The target is a bacterial shikimate kinase, with this sequence: MNLVLIGYRGTGKTEVSTRLASALGFERVGMDETLVQRFGTSIPEFVKNYGWSAFRDAEAALASELGRRENLVVDCGGGVIVRDENITNLRSHGKVVWLTATVNTIVERIGNDNQRPSLTGTKSFTEEVEEVLKERLPLYQKACDIAICTDQRTIEDIVLEILTWWNKPAGQLTGE

The starting design is a 69-residue minibinder: QHISSPSERRRFFDFLYRMFGGNVELVEFIMERLSEESLLKLYEVHQRQGMSREEMRDYIWYIFAEDNQ

In silico complex, binder last:
């Protein structure tokens, strides 16, 4: 059984997935990291040379490969949820955890220098994040078995909640 | 990293301004955070392939992730 993490940037997916893999004795797979390794170049460079369609096809091929494995913690790339086939493949031997956050939490966690957003661009950056989340929210909701809020929580508390849910007695439905 | 010439700055500004619906504040935010090399890459990809606004956002985020390694 695989534990699959989805969520927007700034929700702590990388740190959460790393800690979950350690706690479960599973292999952590970062999908974007794996693709970069396979391409031999960065994602922006790959897209420049071969196009978005080629990148999305490689992403889908990787999701299919991972869906046939077990005992993984999969840290999904941002576009994975856009194609229903990716989620179907990853769920075949897995359960999907959606890490949620408010727009403000995401902006704070992404924005290094954005701790000074009052200077310029803060409202417009917040509005862009809001628009992206609005577009993706139905896809996250459709894909996940559980949603775990990350706002104002430590990584340790988030990991504990996921492990508690993961270790539920057999026969219980996924959920809260 | 800043853009080295005023004419290239105008070119990148006009390009991003068109893509983000005239959102000057967002365009300036992007131009302040991306290197000239990254802005050129973004522009060239769009010229060759055409990108939707969503693809442009994702591409910029992958550039940010690369720069923050």
């Amino acid at each position: 059984m695989n534990l699959v993490l989805i969520g927007y940037r700034g929700t702590g997916k990388t740190e959460v997935s790393t800690r979950l893999a350690s706690a479960l004795g599973f292999e952590r797979v970062g999908m974007d990291e794996t693709l970069v390794q396979r391409f031999g170049t960065s994602i922006p460079e790959f897209v420049k040379n071969y196009g978005w369609s080629a990148f999305r096809d490689a992403e889908a091929a990787l999701a299919s490969e991972l869906g046939r494995r077990e005992n993984l913690v999969v840290d999904c790339g941002g576009g994975v949820i856009v194609r229903d086939e990716n989620i179907t493949n990853l769920r075949s031997h897995g359960k999907v955890v959606w890490l949620t956050a408010t727009v403000n939490t995401i902006v704070e966690r992404i924005g290094n220098d954005n701790q000074r957003p009052s200077l310029t661009g803060t409202k417009s950056f917040t509005e862009e994040v809001e628009e992206v989340l609005k577009e993706r929210l139905p896809l996250y909701q459709k894909a996940c078995d559980i949603a775990i809020c990350t706002d104002q929580r430590t990584i340790e508390d988030i990991v504990l909640e996921i492990l508690t849910w993961w270790n539920k007695p057999a026969g219980q439905l996924t959920g809260e | 990293q800043h853009i080295s010439s005023p004419s290239e700055r105008r070119r990148f500004f006009d390009f991003l301004y068109r893509m983000f619906g005239g959102n000057v504040e967002l365009v300036e935010f992007i131009m302040e955070r991306l290197s000239e090399e990254s802005l050129l890459k973004l522009y060239e990809v769009h010229q060759r392939q055409g990108m939707s606004r969503e693809e442009m956002r994702d591409y910029i985020w992958y550039i940010f992730a690369e720069d923050n390694q």

The site is mostly helical. On one side, the target presents Pro44, Val47 and Trp52, with Lys48 nearby. On the other, its hydrophobic Ile110, Phe125 and Val132 lie near the acidic Glu128. The binder's fourth helix spans both patches, flanked by its second and third helices. All structures and binding effects here are model predictions, and experiments might show something different.

We begin in the binder's fourth helix with Tyr59Phe, which leaves predicted binding about the same. Tyrosine hydrogen-bonds to the backbone of the target's Pro44 and packs against Pro44, Val47 and Trp52. Phenylalanine loses the bond but keeps the packing, suggesting that the ring matters more than the hydroxyl. The starting design remains the parent, our running best.

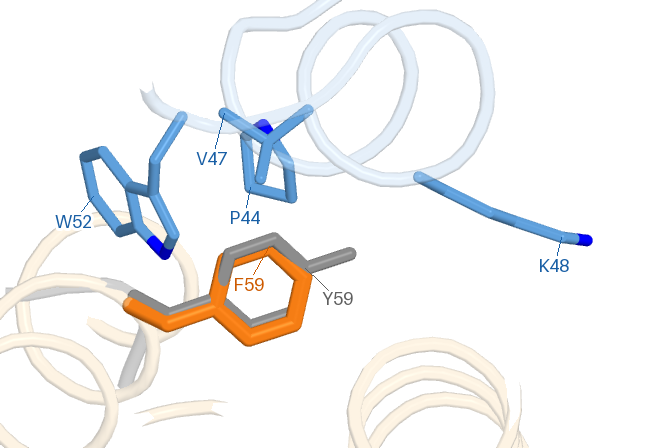
Tyr59Phe, with the old side chain in gray, the new in orange, and the target's Pro44, Val47, Lys48 and Trp52 in blue. In every panel, a dashed line is a polar contact in that particular model; a bond that most other predictions lack is treated as absent in the text.

Glu25Ile with Arg53Val is predicted to bind worse. In the parent, Glu25 on the second helix only grazes the target's Gly121 and Ser124, while Arg53 on the fourth forms salt bridges with its Glu128 and Glu131. Valine cannot pair with those acids, but the variant has no reliable modelled placement, and we cannot separate the two changes.

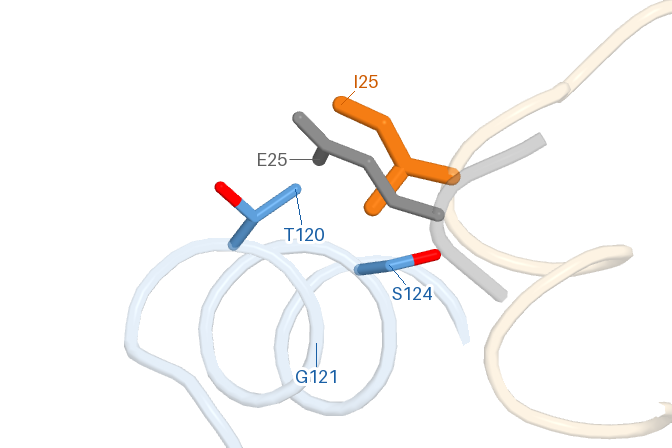
Glu25Ile near the target's Thr120, Gly121 and Ser124.

With Leu26Tyr, in the second helix, predicted affinity holds steady. Leucine touches the target's Glu128 and makes a backbone hydrogen bond to Ser124. Tyrosine loses that bond and adds packing on Phe125, while the binder's Glu25 settles against Ser124. The exchange seems even, and leucine stays.

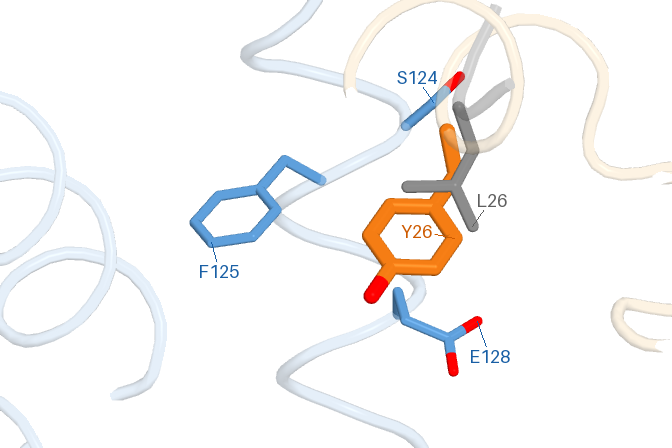
Leu26Tyr beside the target's Ser124, Phe125 and Glu128.

Ile63Leu, in the fourth helix, is predicted to improve binding. Both residues rest on the target's Pro44, so the contacts alone do not explain it. Leucine generally suits a helix better than the beta-branched isoleucine, which may help. This variant becomes the parent.

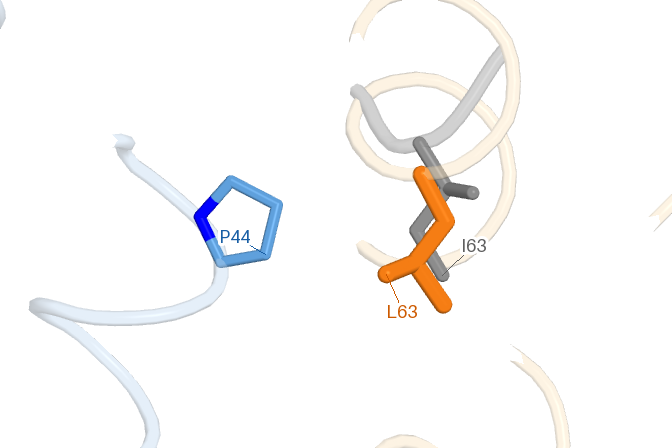
Ile63Leu beside the target's Pro44.

Asp67Asn, near the end of that helix, brings a predicted loss. Neither residue keeps a steady contact with the target. The change removes a negative charge, but the interface offers no clear explanation, and we keep aspartate.

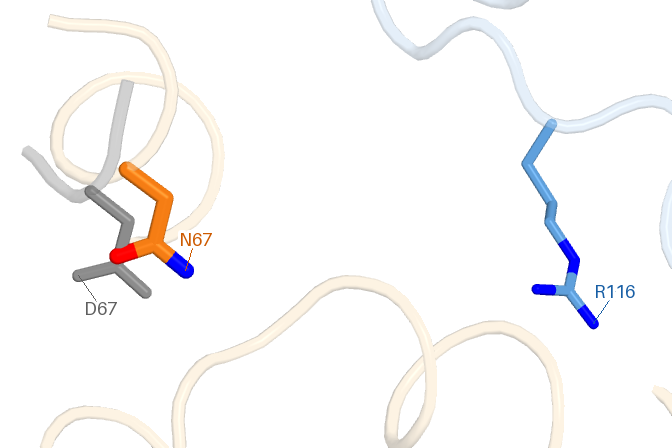
Asp67Asn with the target's Arg116.

Glu55Tyr, also in the fourth helix, is predicted to bind far worse. Glutamate lies against the target's Trp52, whereas the variant cannot be placed on the target with confidence. A bulky ring may fit poorly here, though that is only an inference.

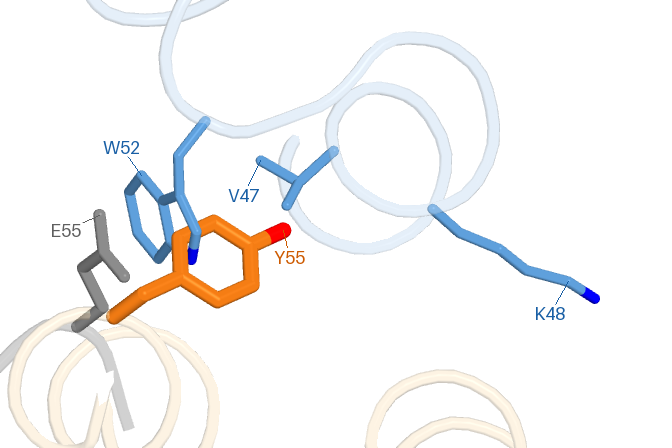
Glu55Tyr laid onto the parent's pose, with the target's Val47, Lys48 and Trp52.

Ser35Glu makes little difference to predicted binding. This loop position has no lasting target contact with either residue. Elsewhere, the binder's Asn23 and Lys41 pick up packing on the target's Ser124 and Lys48, without evident benefit, so the parent stands.

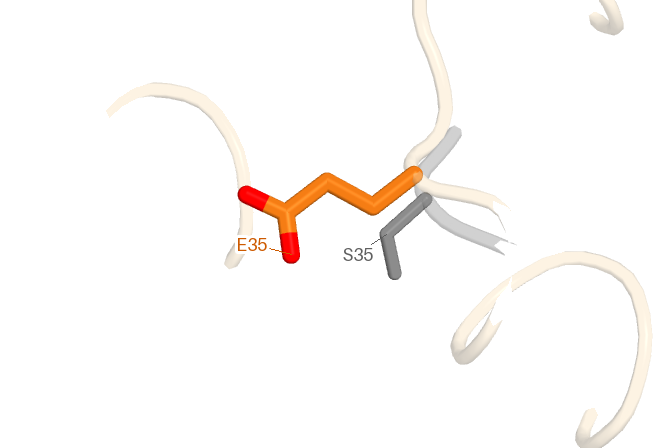
Ser35Glu, with no target residue close enough to be drawn.

With Lys41Leu and Val45Ala together in the third helix, the modelled interface improves. Lys41 had touched the target's Pro44 and formed a salt bridge with its Glu45. Leucine instead packs on the target's Lys48, as does position 45 before and after. The binder's Gln49 loses a hydrogen bond to the backbone of Val47, while its Leu26 gains packing on Ser124 and Phe125, and its Phe29 on Thr122.

Lysine's long hydrocarbon stem can make a good partner for nonpolar side chains, and the binder may also sit better overall. Neither change can take the credit alone, and both go into the parent.

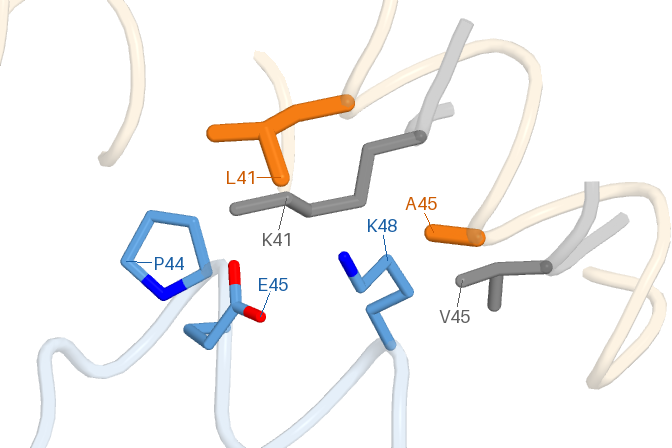
Lys41Leu and Val45Ala with the target's Pro44, Glu45 and Lys48.

Glu25Asn with Glu55Tyr gives a large predicted loss. Position 25 trades a hydrogen bond to the target's Ser124 for contact with Thr120. Tyr55 still packs on Trp52 but lacks the backbone hydrogen bond that Glu55 makes to it. The binder's Arg57 loses its salt bridge to Glu131, although its Arg33 gains bonds to the backbone of Gly111 and Gln115. Since Glu55Tyr also fared badly alone, it is the likelier cause.

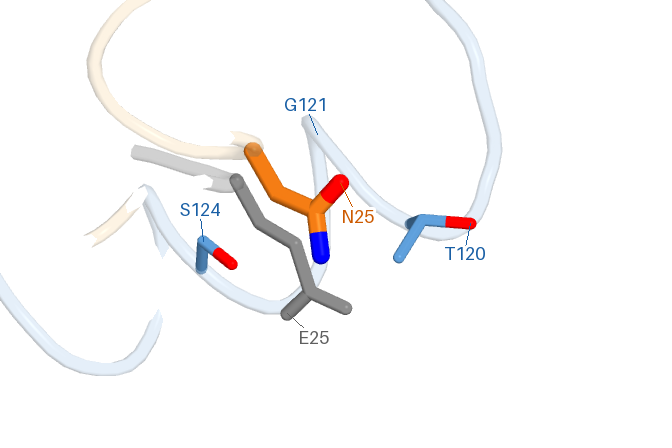
Glu25Asn near the target's Thr120, Gly121 and Ser124.

For Phe29Tyr with Arg57Met, predicted affinity rises. Either ring at position 29 packs on the target's Gly121, Thr122 and Phe125. In the fourth helix, Arg57 had formed salt bridges with the target's Glu128, Glu131 and Glu135. Methionine gives these up, keeps the packing on Glu128 and Val132, and adds Phe125. A flexible nonpolar chain may suit this patch better, since exposed salt bridges compete with water. We cannot isolate its contribution, and both changes are carried forward.

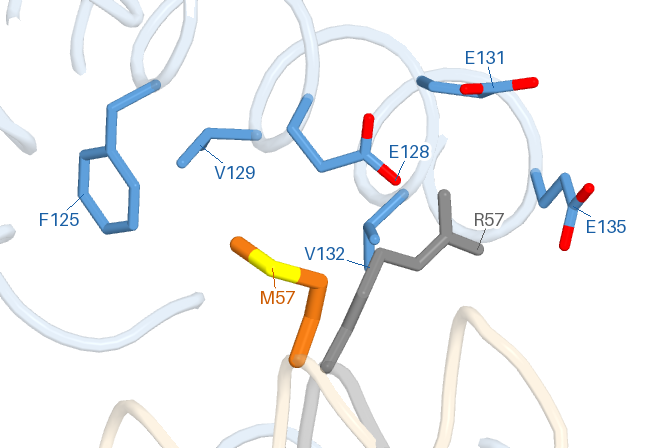
Arg57Met among the target's Phe125, Glu128, Val129, Glu131, Val132 and Glu135.

Glu44Met with Gln49Lys, both in the third helix, is predicted to impair binding. Methionine still touches the target's Lys48 but cannot make glutamate's salt bridge to it. Gln49 had bonded to the backbone of the target's Lys48 and Asn49 and packed on Lys48 and Gly51, whereas lysine finds no steady partner. The binder's Arg48 also loses its bond to Asn49. Both changes make the helix more positive beside a target lysine, which may be the trouble.

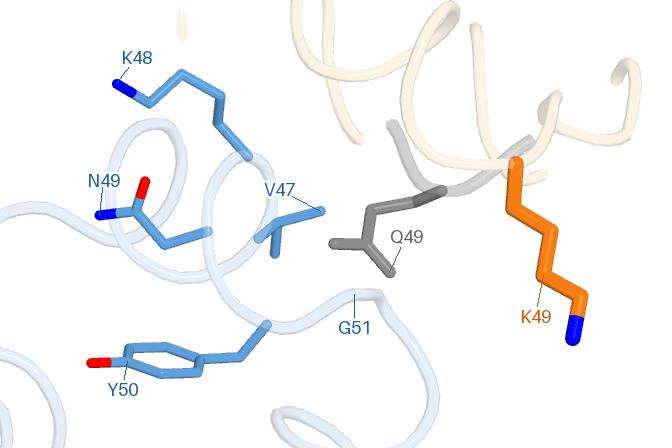
Gln49Lys with the target's Val47, Lys48, Asn49, Tyr50 and Gly51.

Arg48Lys with Asp58Glu is about neutral for predicted binding. The binder's Lys48 keeps arginine's hydrogen bond to the target's Asn49 and avoids its close approach to the target's like-charged Lys48. In the fourth helix, either acid at 58 packs on Trp52 and pairs with the target's Arg56 and Arg136. The binder's Glu25 gains a bond to Ser124, but the chemistry is largely conserved, and the parent stays.

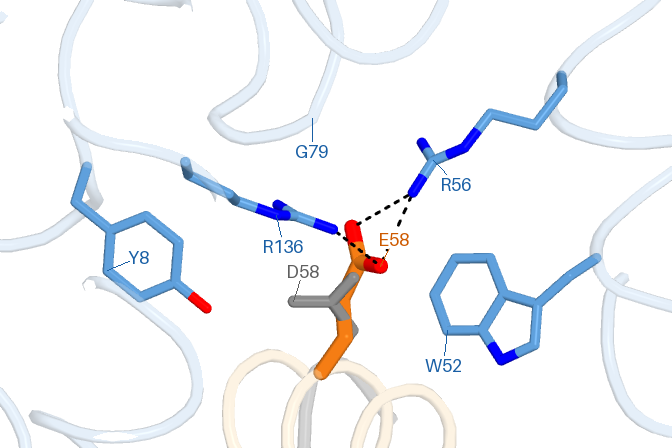
Asp58Glu with the target's Tyr8, Trp52, Arg56, Gly79 and Arg136.

Arg48Lys with Gln49Glu leaves predicted affinity about level. The new lysine lies along the target's Lys48, Asn49 and Tyr50, bonding to the backbone of Asn49. Position 49 shifts its hydrogen bonds from the target's Lys48 and Asn49 to Trp52 and Ser53. Among other rearrangements, the binder's Glu44 loses its salt bridge and its Glu55 loses the backbone bond to Trp52. Neither link, then, looks indispensable. We keep the parent.

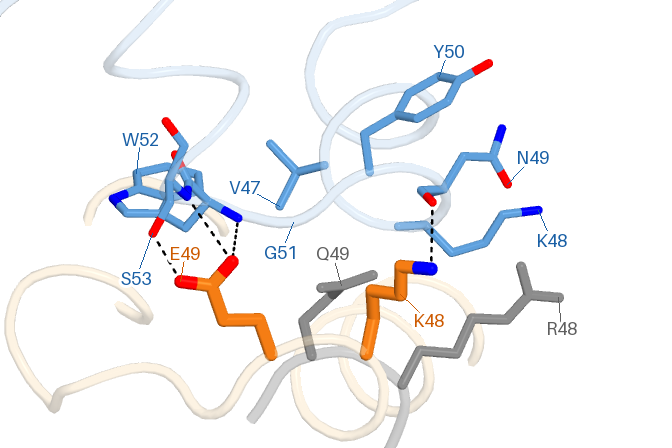
Gln49Glu and Arg48Lys along the target's stretch from Val47 to Ser53.

Asp58Glu with Tyr59Phe produces no clear predicted change. The acid keeps both target arginines and Trp52, and the ring keeps its packing while losing the bond to Pro44. The binder's Tyr29 gains contact with the target's Asp113, and its Arg33 with Arg116, but the pair is not adopted.

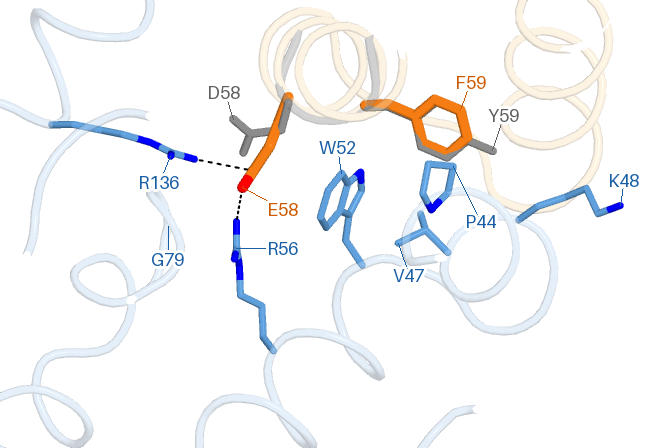
Tyr59Phe and Asp58Glu with the target's Pro44, Val47, Trp52, Arg56 and Arg136.

Tyr59Phe alone, now on the current parent, is predicted to bind about as well. The hydrogen bond goes and the ring's packing remains, while the binder's Leu41 adds contacts with the target's Pro44 and Glu45. Again the hydroxyl seems optional, and the parent is unchanged.

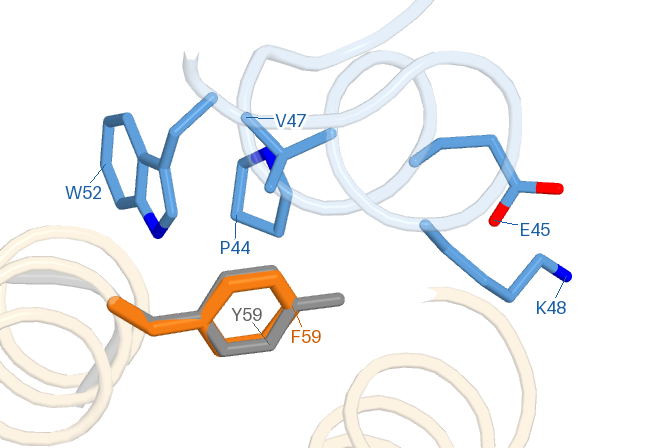
Tyr59Phe with the target's Pro44, Glu45, Val47, Lys48 and Trp52.

The best design therefore carries Phe29Tyr, Lys41Leu, Val45Ala, Arg57Met and Ile63Leu. It is predicted to bind far better than the start, with a confidently modelled interface.

Here is its sequence: QHISSPSERRRFFDFLYRMFGGNVELVEYIMERLSEESLLLLYEAHQRQGMSREEMMDYIWYLFAEDNQ

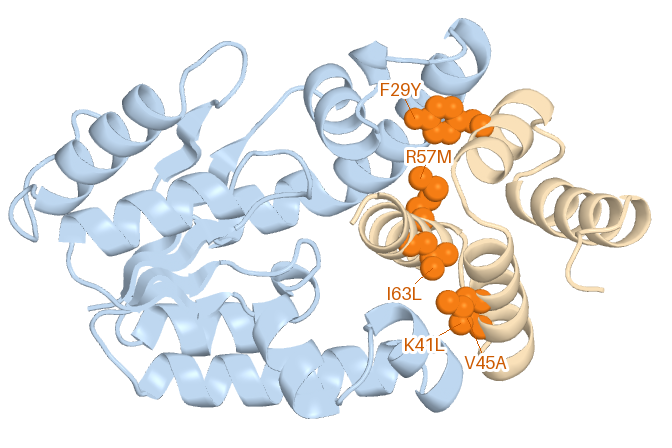
The final complex, with the target in pale blue, the binder in pale orange, and the side chains that differ from the start as orange spheres.

What does this target want from a binder? The predictions favor nonpolar packing on both patches. Around the target's Pro44 and Trp52, that means either aromatic ring at binder position 59 and leucine at 63, alongside Tyr62. Around the target's Phe125, it means Tyr29 and Met57, favored as a pair, with leucine or tyrosine at 26. The binder's Trp61 and Phe64 also pack there, although they, like Tyr62, were never varied.

Against the target's Lys48, the predictions favor the binder's Leu41 and Ala45 together. Either acid serves at position 58, facing the target's Arg56 and Arg136, and the binder's Glu55 and Asp67 are worth keeping. They disfavor tyrosine at 55 most strongly, and also asparagine at 67, Ile25 with Val53, and Met44 with Lys49. Extra salt bridges are no guarantee of a predicted gain here, since both favored pairs give some up and add packing.